# Designing a nanobody against a DUF1127 domain-containing protein

The target is a DUF1127 domain-containing protein from Hyphomicrobiales.

Target sequence: MRDYALHRAEASEATGSLALLWTVIRNWRARRAVARLDALDDFLLHDIGVTRTEVRWAAGLPLTVNAALELEEQATRRRRRGQ

Starting nanobody, numbered sequentially as shown: QVQLQESGGGLVMTGGSLRLSCAVSGRTLDDYIMAWFRQAPGKEREFVSGMPWSGGDTYSADSVKDRFTISRDKTKNTVYLQMNSLKPEDTAVYYCAAIEVDPDDEFDPDEVEIYWGQGTQVTVSS

A model of the two together, with the target as the first chain:
Amino acid sequence: MRDYALHRAEASEATGSLALLWTVIRNWRARRAVARLDALDDFLLHDIGVTRTEVRWAAGLPLTVNAALELEEQATRRRRRGQ
Amino acid sequence: QVQLQESGGGLVMTGGSLRLSCAVSGRTLDDYIMAWFRQAPGKEREFVSGMPWSGGDTYSADSVKDRFTISRDKTKNTVYLQMNSLKPEDTAVYYCAAIEVDPDDEFDPDEVEIYWGQGTQVTVSS
């Protein structure tokens, strides 16, 4: 394991010649992870705090955004509005 | 292993267009991100455009996003970079890159391996 906290911090920010590549990879991975949630039944989706509509919306987001973070933010906004 | 060979570079006038090709050989690319980078003399190699091999949308650096388009043809195992409205600042060696992204491991940029082609020169004259 050769992970340094500084290198991880740099990789999570848009810095350096490879920063955009790291962003593409992170966002692609996040979108794939969100898409896998569509396989859960409605009861399990409710249990983790998201709707199937939100999951499908987030799974279609562009590579310019982190779909997992957008899903979490959308679900939080919905719950605060009284769900 | 993945082997990459760029072609299509050359001399072009400002405002012109050029299409780069990157032939990919070796293995199945289902879990790969394909990208173009460029390096001008005296400068660091910089990201230009990237896309998942599996398809979908693309991501490009702001300096080129309205002028350059990455694409791929699965039948020919080839990645392309269509370059339009070329400027002298686009003069560089252009490199194709392939990055395997293991879906089961946590992403760690310090551990990723990037496969590079040999590069193709693009020169944009006034």

All structures here are computer models, and the effects on binding are predicted from them, not measured.

Design 1. With phenylalanine in place of Pro109 in the nanobody's CDR3, predicted affinity falls sharply. The proline packs against the target's Trp22, while the mutant yields no reliable pose to inspect. Proline restricts the backbone, so its compact ring may shape the loop in a way phenylalanine cannot. The starting design remains the baseline.

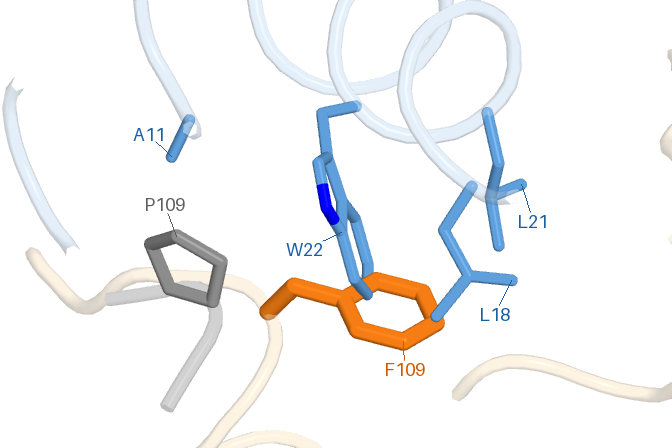
Phenylalanine in place of Pro109, overlaid on the baseline pose, with the old side chain gray, the new one orange and target residues, including Leu18, Leu21 and Trp22, blue. In every panel, a dashed line is a polar contact in that particular model; only those that persist from model to model count as bonds in the text.

Design 2. Histidine in place of Pro52, in CDR2, lowers predicted affinity and is dropped. Pro52 rests against the target's Trp28 and Leu63. The mutant cannot be placed with confidence, but a larger, more polar ring plausibly fits poorly between these hydrophobic side chains.

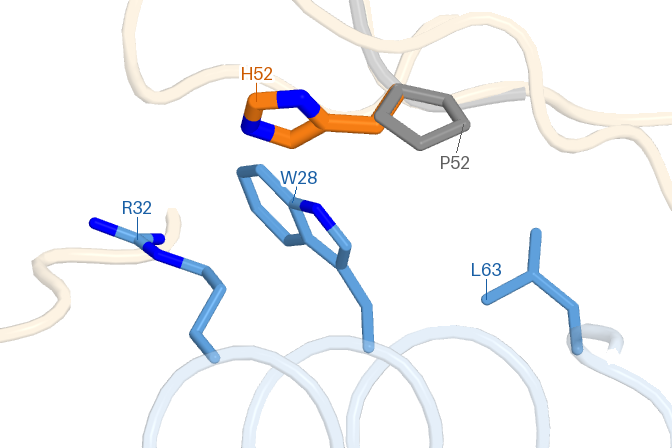
Histidine in place of Pro52, overlaid on the baseline pose near target Trp28, Arg32 and Leu63.

Design 3. Phenylalanine in place of Asp110, in CDR3, brings a steep fall in predicted affinity. The aspartate has no lasting contact with the target in the baseline, and the mutant's pose is uncertain, so the contacts do not explain the loss. The baseline keeps Asp110.

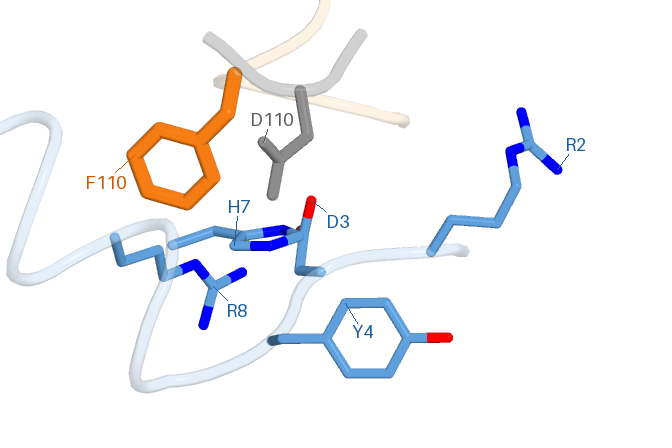
Phenylalanine in place of Asp110, overlaid on the baseline pose near target Tyr4, His7 and Arg8.

Design 4. Two CDR1 mutations come together, aspartate in place of Thr28 and tryptophan in place of Tyr32, and predicted affinity rises. Nanobody position 28 makes no persistent contact before or after, and either aromatic residue at 32 only grazes the target's Trp28. The contacts leave the gain unexplained, and neither mutation can be credited alone. Both enter the baseline.

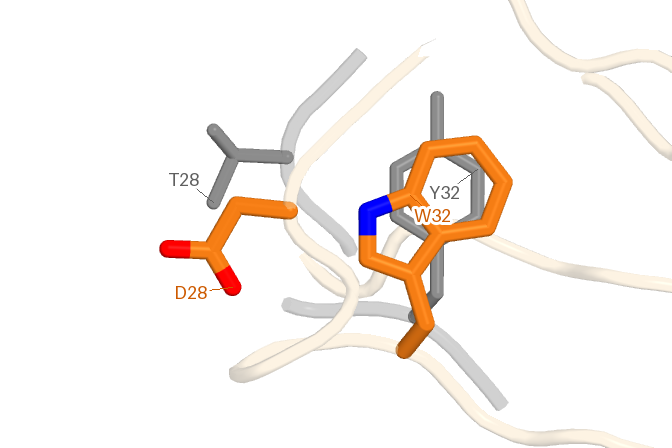
Aspartate in place of Thr28 and tryptophan in place of Tyr32, with no target residue near enough to draw.

Design 5. Predicted affinity falls with phenylalanine in place of Ser54, in CDR2. The serine brushes the target's Trp28, but the new ring finds no stable partner, and the nanobody's Ile114 loses its packing against target Leu18. The added hydrophobic surface seems to go unused, and Ser54 stays.

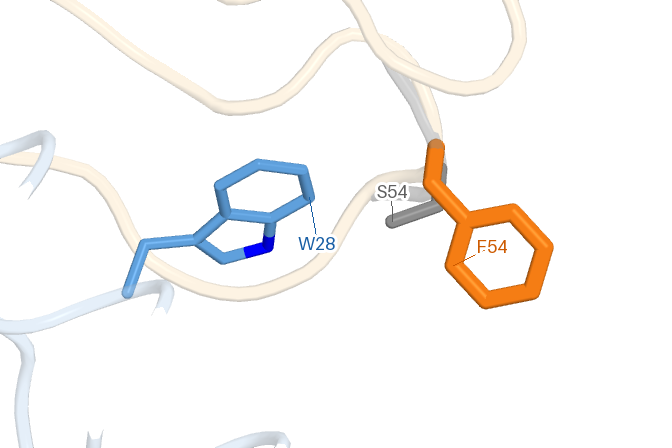
Phenylalanine in place of Ser54, beside target Trp28.

Design 6. Tyrosine in place of Phe107, in CDR3, makes predicted affinity fall. Phenylalanine lies against the target's Trp22, Ile25, Arg26 and Arg29, whereas tyrosine holds only Trp22 and Ile25. Arginine has a hydrocarbon stem that a ring can pack against, and the added hydroxyl may shift the ring off those stems. The mutation is discarded.

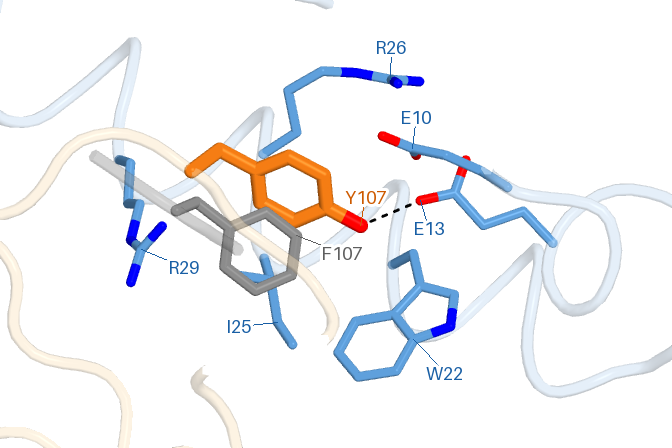
Tyrosine in place of Phe107, with target residues including Trp22, Ile25, Arg26 and Arg29.

Design 7. When CDR3 carries phenylalanine in place of Val112, predicted affinity falls. The larger side chain keeps valine's contact with target Trp22 and also reaches Ile25. However, the nanobody's Phe107 comes away from target Trp22 and Arg26, and its Tyr59 from target Thr64. The new ring appears to gain contact at the expense of existing packing, so the baseline retains valine.

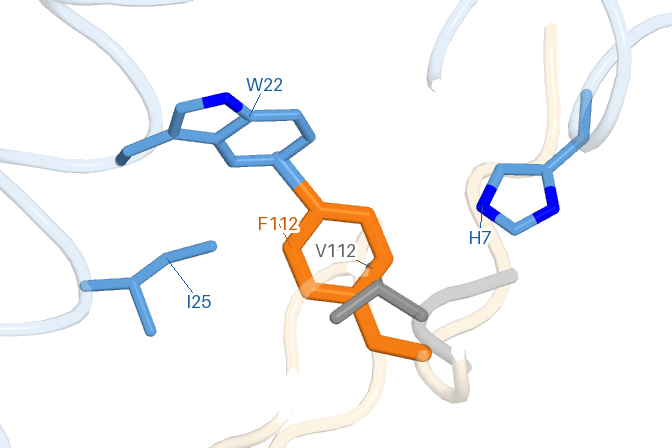
Phenylalanine in place of Val112 near target His7, Trp22 and Ile25, with the baseline overlaid on the new pose.

Design 8. Isoleucine in place of Thr58, in CDR2, leaves predicted affinity essentially unchanged. Both residues make only glancing contact with the target's Leu63, so trading a hydroxyl for more hydrocarbon probably buries little. The mutation is not carried forward.

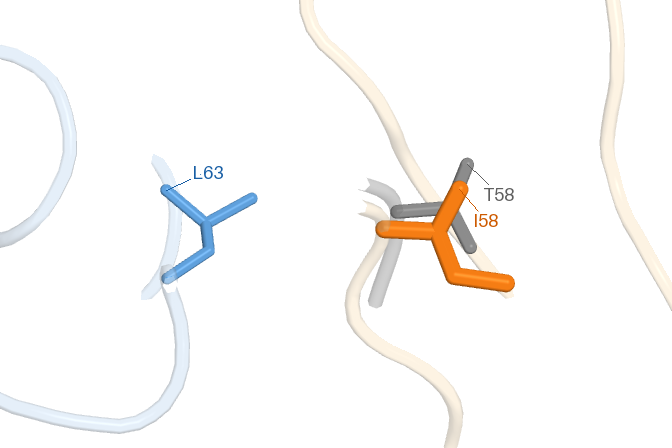
Isoleucine in place of Thr58, beside target Leu63.

Design 9. With arginine in place of Ala35, at the end of CDR1, predicted affinity falls a long way. Alanine just reaches the target's Leu21, which the nanobody's Phe37, Phe47 and Ile99 also pack against. No dependable pose emerges for the mutant, but a long, charged side chain is likely hard to bury in this hydrophobic cluster. Ala35 is kept.

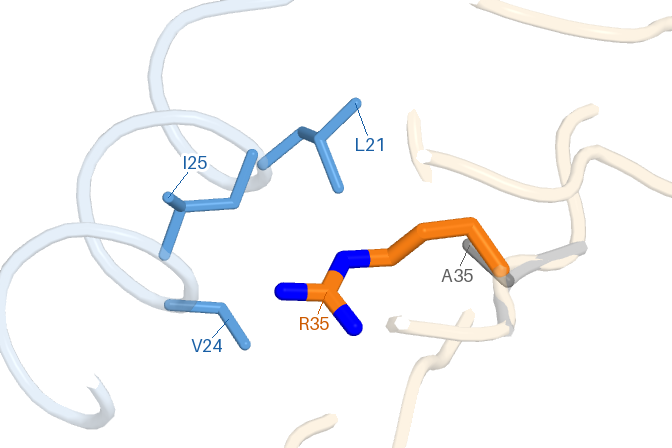
Arginine in place of Ala35, overlaid on the baseline pose near target Leu21, Val24 and Ile25.

Design 10. Phenylalanine in place of Tyr59, in CDR2, lowers predicted affinity. Tyrosine bridges the target's helical Leu20 and Val24 and its loop residues Leu63 and Thr64, while phenylalanine retains only Val24. The nanobody's Phe47 gains packing and a backbone hydrogen bond with target Ser17, but its Ile33 and Ile114 lose target Val24 and Leu18, respectively. The hydroxyl may help seat the ring, although no hydrogen bond from it is evident. The baseline stands.

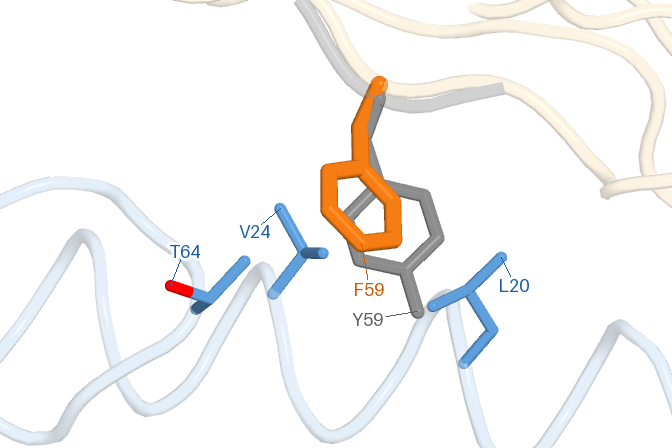
Phenylalanine in place of Tyr59 near target Leu20, Val24 and Thr64, with the baseline overlaid on the new pose.

Design 11. Predicted affinity rises with asparagine in place of Asp31, in CDR1. A salt bridge to the target's Arg32 becomes a hydrogen bond to the same residue. That alone does not explain a gain, though a neutral amide may cost less to strip of water while still engaging the arginine. Asn31 joins the baseline.

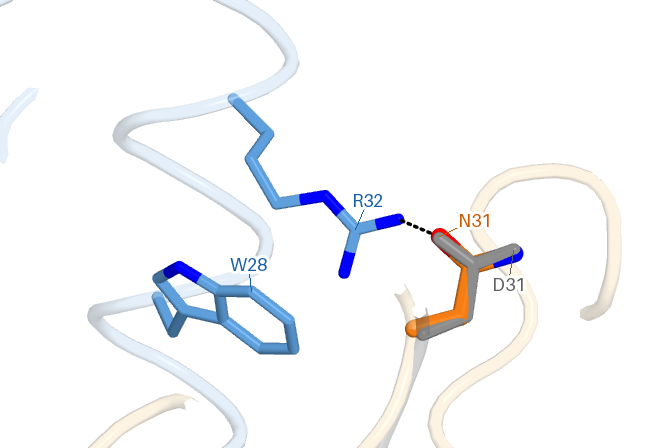
Asparagine in place of Asp31, near target Trp28 and Arg32.

Design 12. Phenylalanine in place of Val101, in CDR3, causes a large fall in predicted affinity. Valine nestles among the target's Ile25, Trp28 and Arg29, on neighbouring turns of a helix. Phenylalanine keeps Trp28 and Arg29 but loses Ile25, which suggests that the ring is too big to settle into the same hollow. Valine stays.

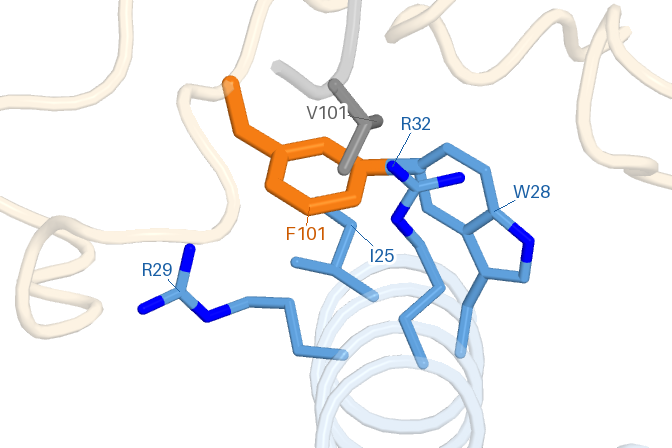
Phenylalanine in place of Val101, with target Ile25, Trp28, Arg29 and Arg32.

Design 13. Glutamate in place of Asp104, in CDR3, hardly moves predicted affinity. Aspartate skims the target's Arg36, and the longer glutamate keeps the charge but forms no lasting contact. So faint an interaction apparently contributes little, and the baseline is unchanged.

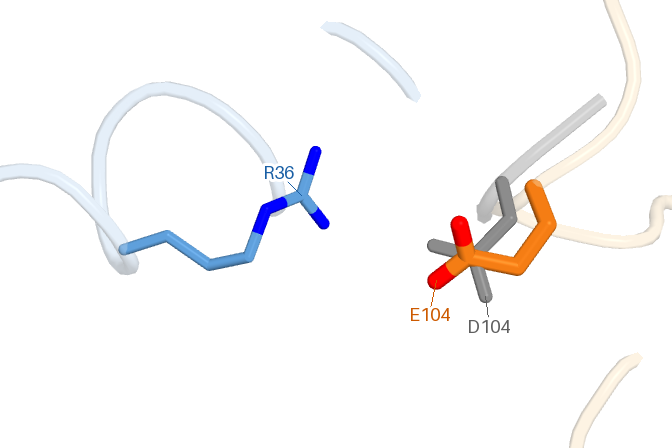
Glutamate in place of Asp104, near target Arg36.

Design 14. With glutamine in place of Glu106, also in CDR3, predicted affinity holds about level. Either side chain only brushes the target's Arg29, so removing the charge breaks no steady salt bridge. The mutation is set aside.

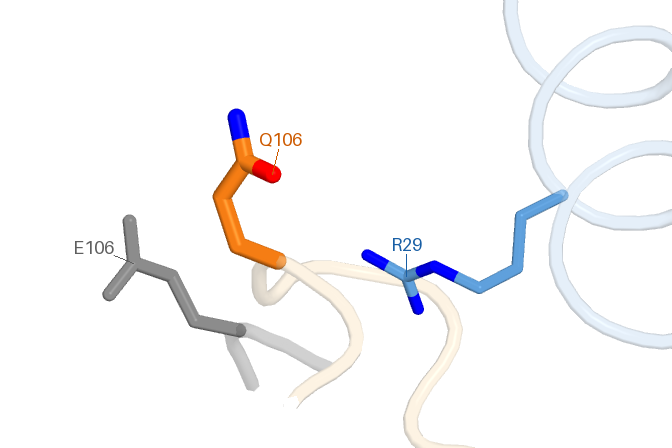
Glutamine in place of Glu106 near target Arg29, with the baseline overlaid on the new pose.

Design 15. Aspartate in place of Gly55, in CDR2, raises predicted affinity. Glycine has no steady hold on the target, whereas aspartate forms a hydrogen bond with its Trp28 and a salt bridge with its Arg31. The nanobody's Ile33 also gains packing against target Ile25. A carboxylate suits both an indole NH and a positive guanidinium group, which probably accounts for the gain. This design becomes the baseline.

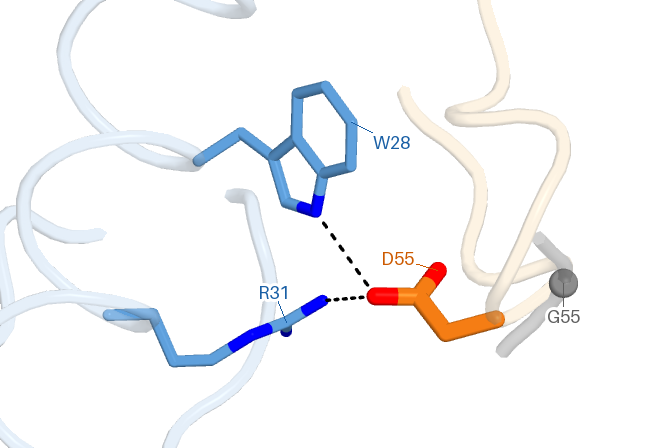
Aspartate in place of Gly55 near target Trp28 and Arg31, with the baseline overlaid on the new pose.

Design 16. Given threonine in place of Tyr59, predicted affinity falls. In this baseline, tyrosine contacts the target's Leu20, Thr23, Val24, Leu63 and Thr64, but threonine reaches only Val24. The nanobody's Asp57 also loses its hydrogen bond to the backbone of target Leu63. Together with design 10, this suggests that neither a bare ring nor a short hydroxyl-bearing side chain can span the site as tyrosine does. Tyr59 remains.

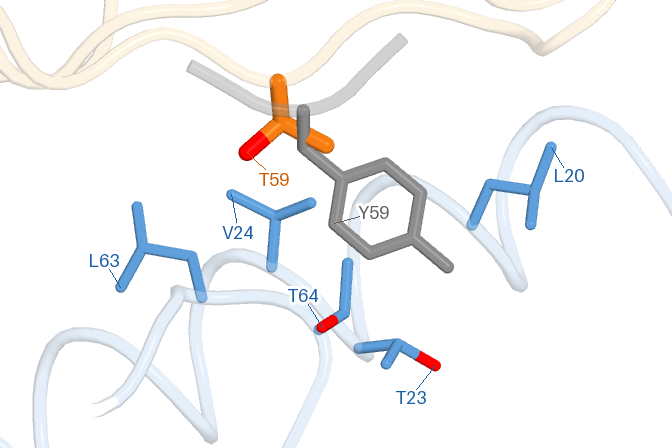
Threonine in place of Tyr59, with target Leu20, Thr23, Val24, Leu63 and Thr64.

The best design overall is design 15, which carries aspartate in place of Thr28, asparagine in place of Asp31, tryptophan in place of Tyr32 and aspartate in place of Gly55. Its predicted affinity is far above that of the start, and its interface is modelled with moderate confidence.

Final sequence: QVQLQESGGGLVMTGGSLRLSCAVSGRDLDNWIMAWFRQAPGKEREFVSGMPWSDGDTYSADSVKDRFTISRDKTKNTVYLQMNSLKPEDTAVYYCAAIEVDPDDEFDPDEVEIYWGQGTQVTVSS

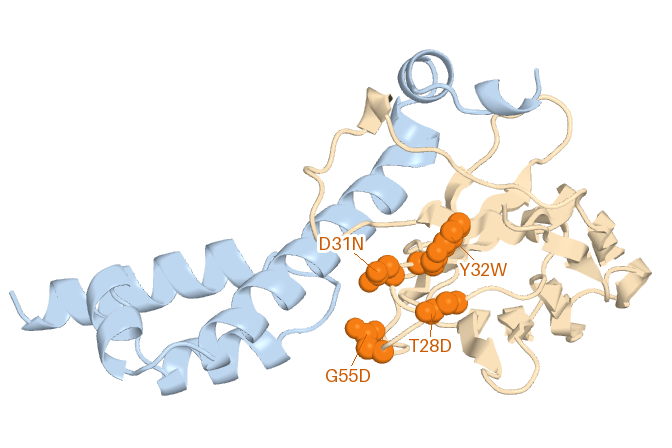
The final complex, with the target pale blue, the nanobody pale orange and the side chains that differ from the start as orange spheres.

The predictions favor a binder that closely covers the target's hydrophobic helical surface from Leu18 to Trp28. The nanobody's framework residues Phe37 and Phe47, with Ile33, Ile99 and Ile114, supply much of that packing, though none is varied here. Among tested nanobody positions, the models prefer compact side chains at 35, 52, 101, 109 and 112, phenylalanine at 107 against target Trp22 and Ile25, and tyrosine at 59 to link the helix with the target's Leu63 loop.

Around that core, the predictions favor well-placed polar groups: aspartate at nanobody position 55 for target Trp28 and Arg31, alongside Asp57, and neutral asparagine at 31 for target Arg32. Asp28 and Trp32 in CDR1 are supported only as a pair, and the mutations tried at 58, 104 and 106 make little difference. The models argue against enlarging the snugly fitting side chains, putting a charge beside target Leu21, or adding phenylalanine at nanobody positions 54 or 110, even though the latter starts with no steady target contact.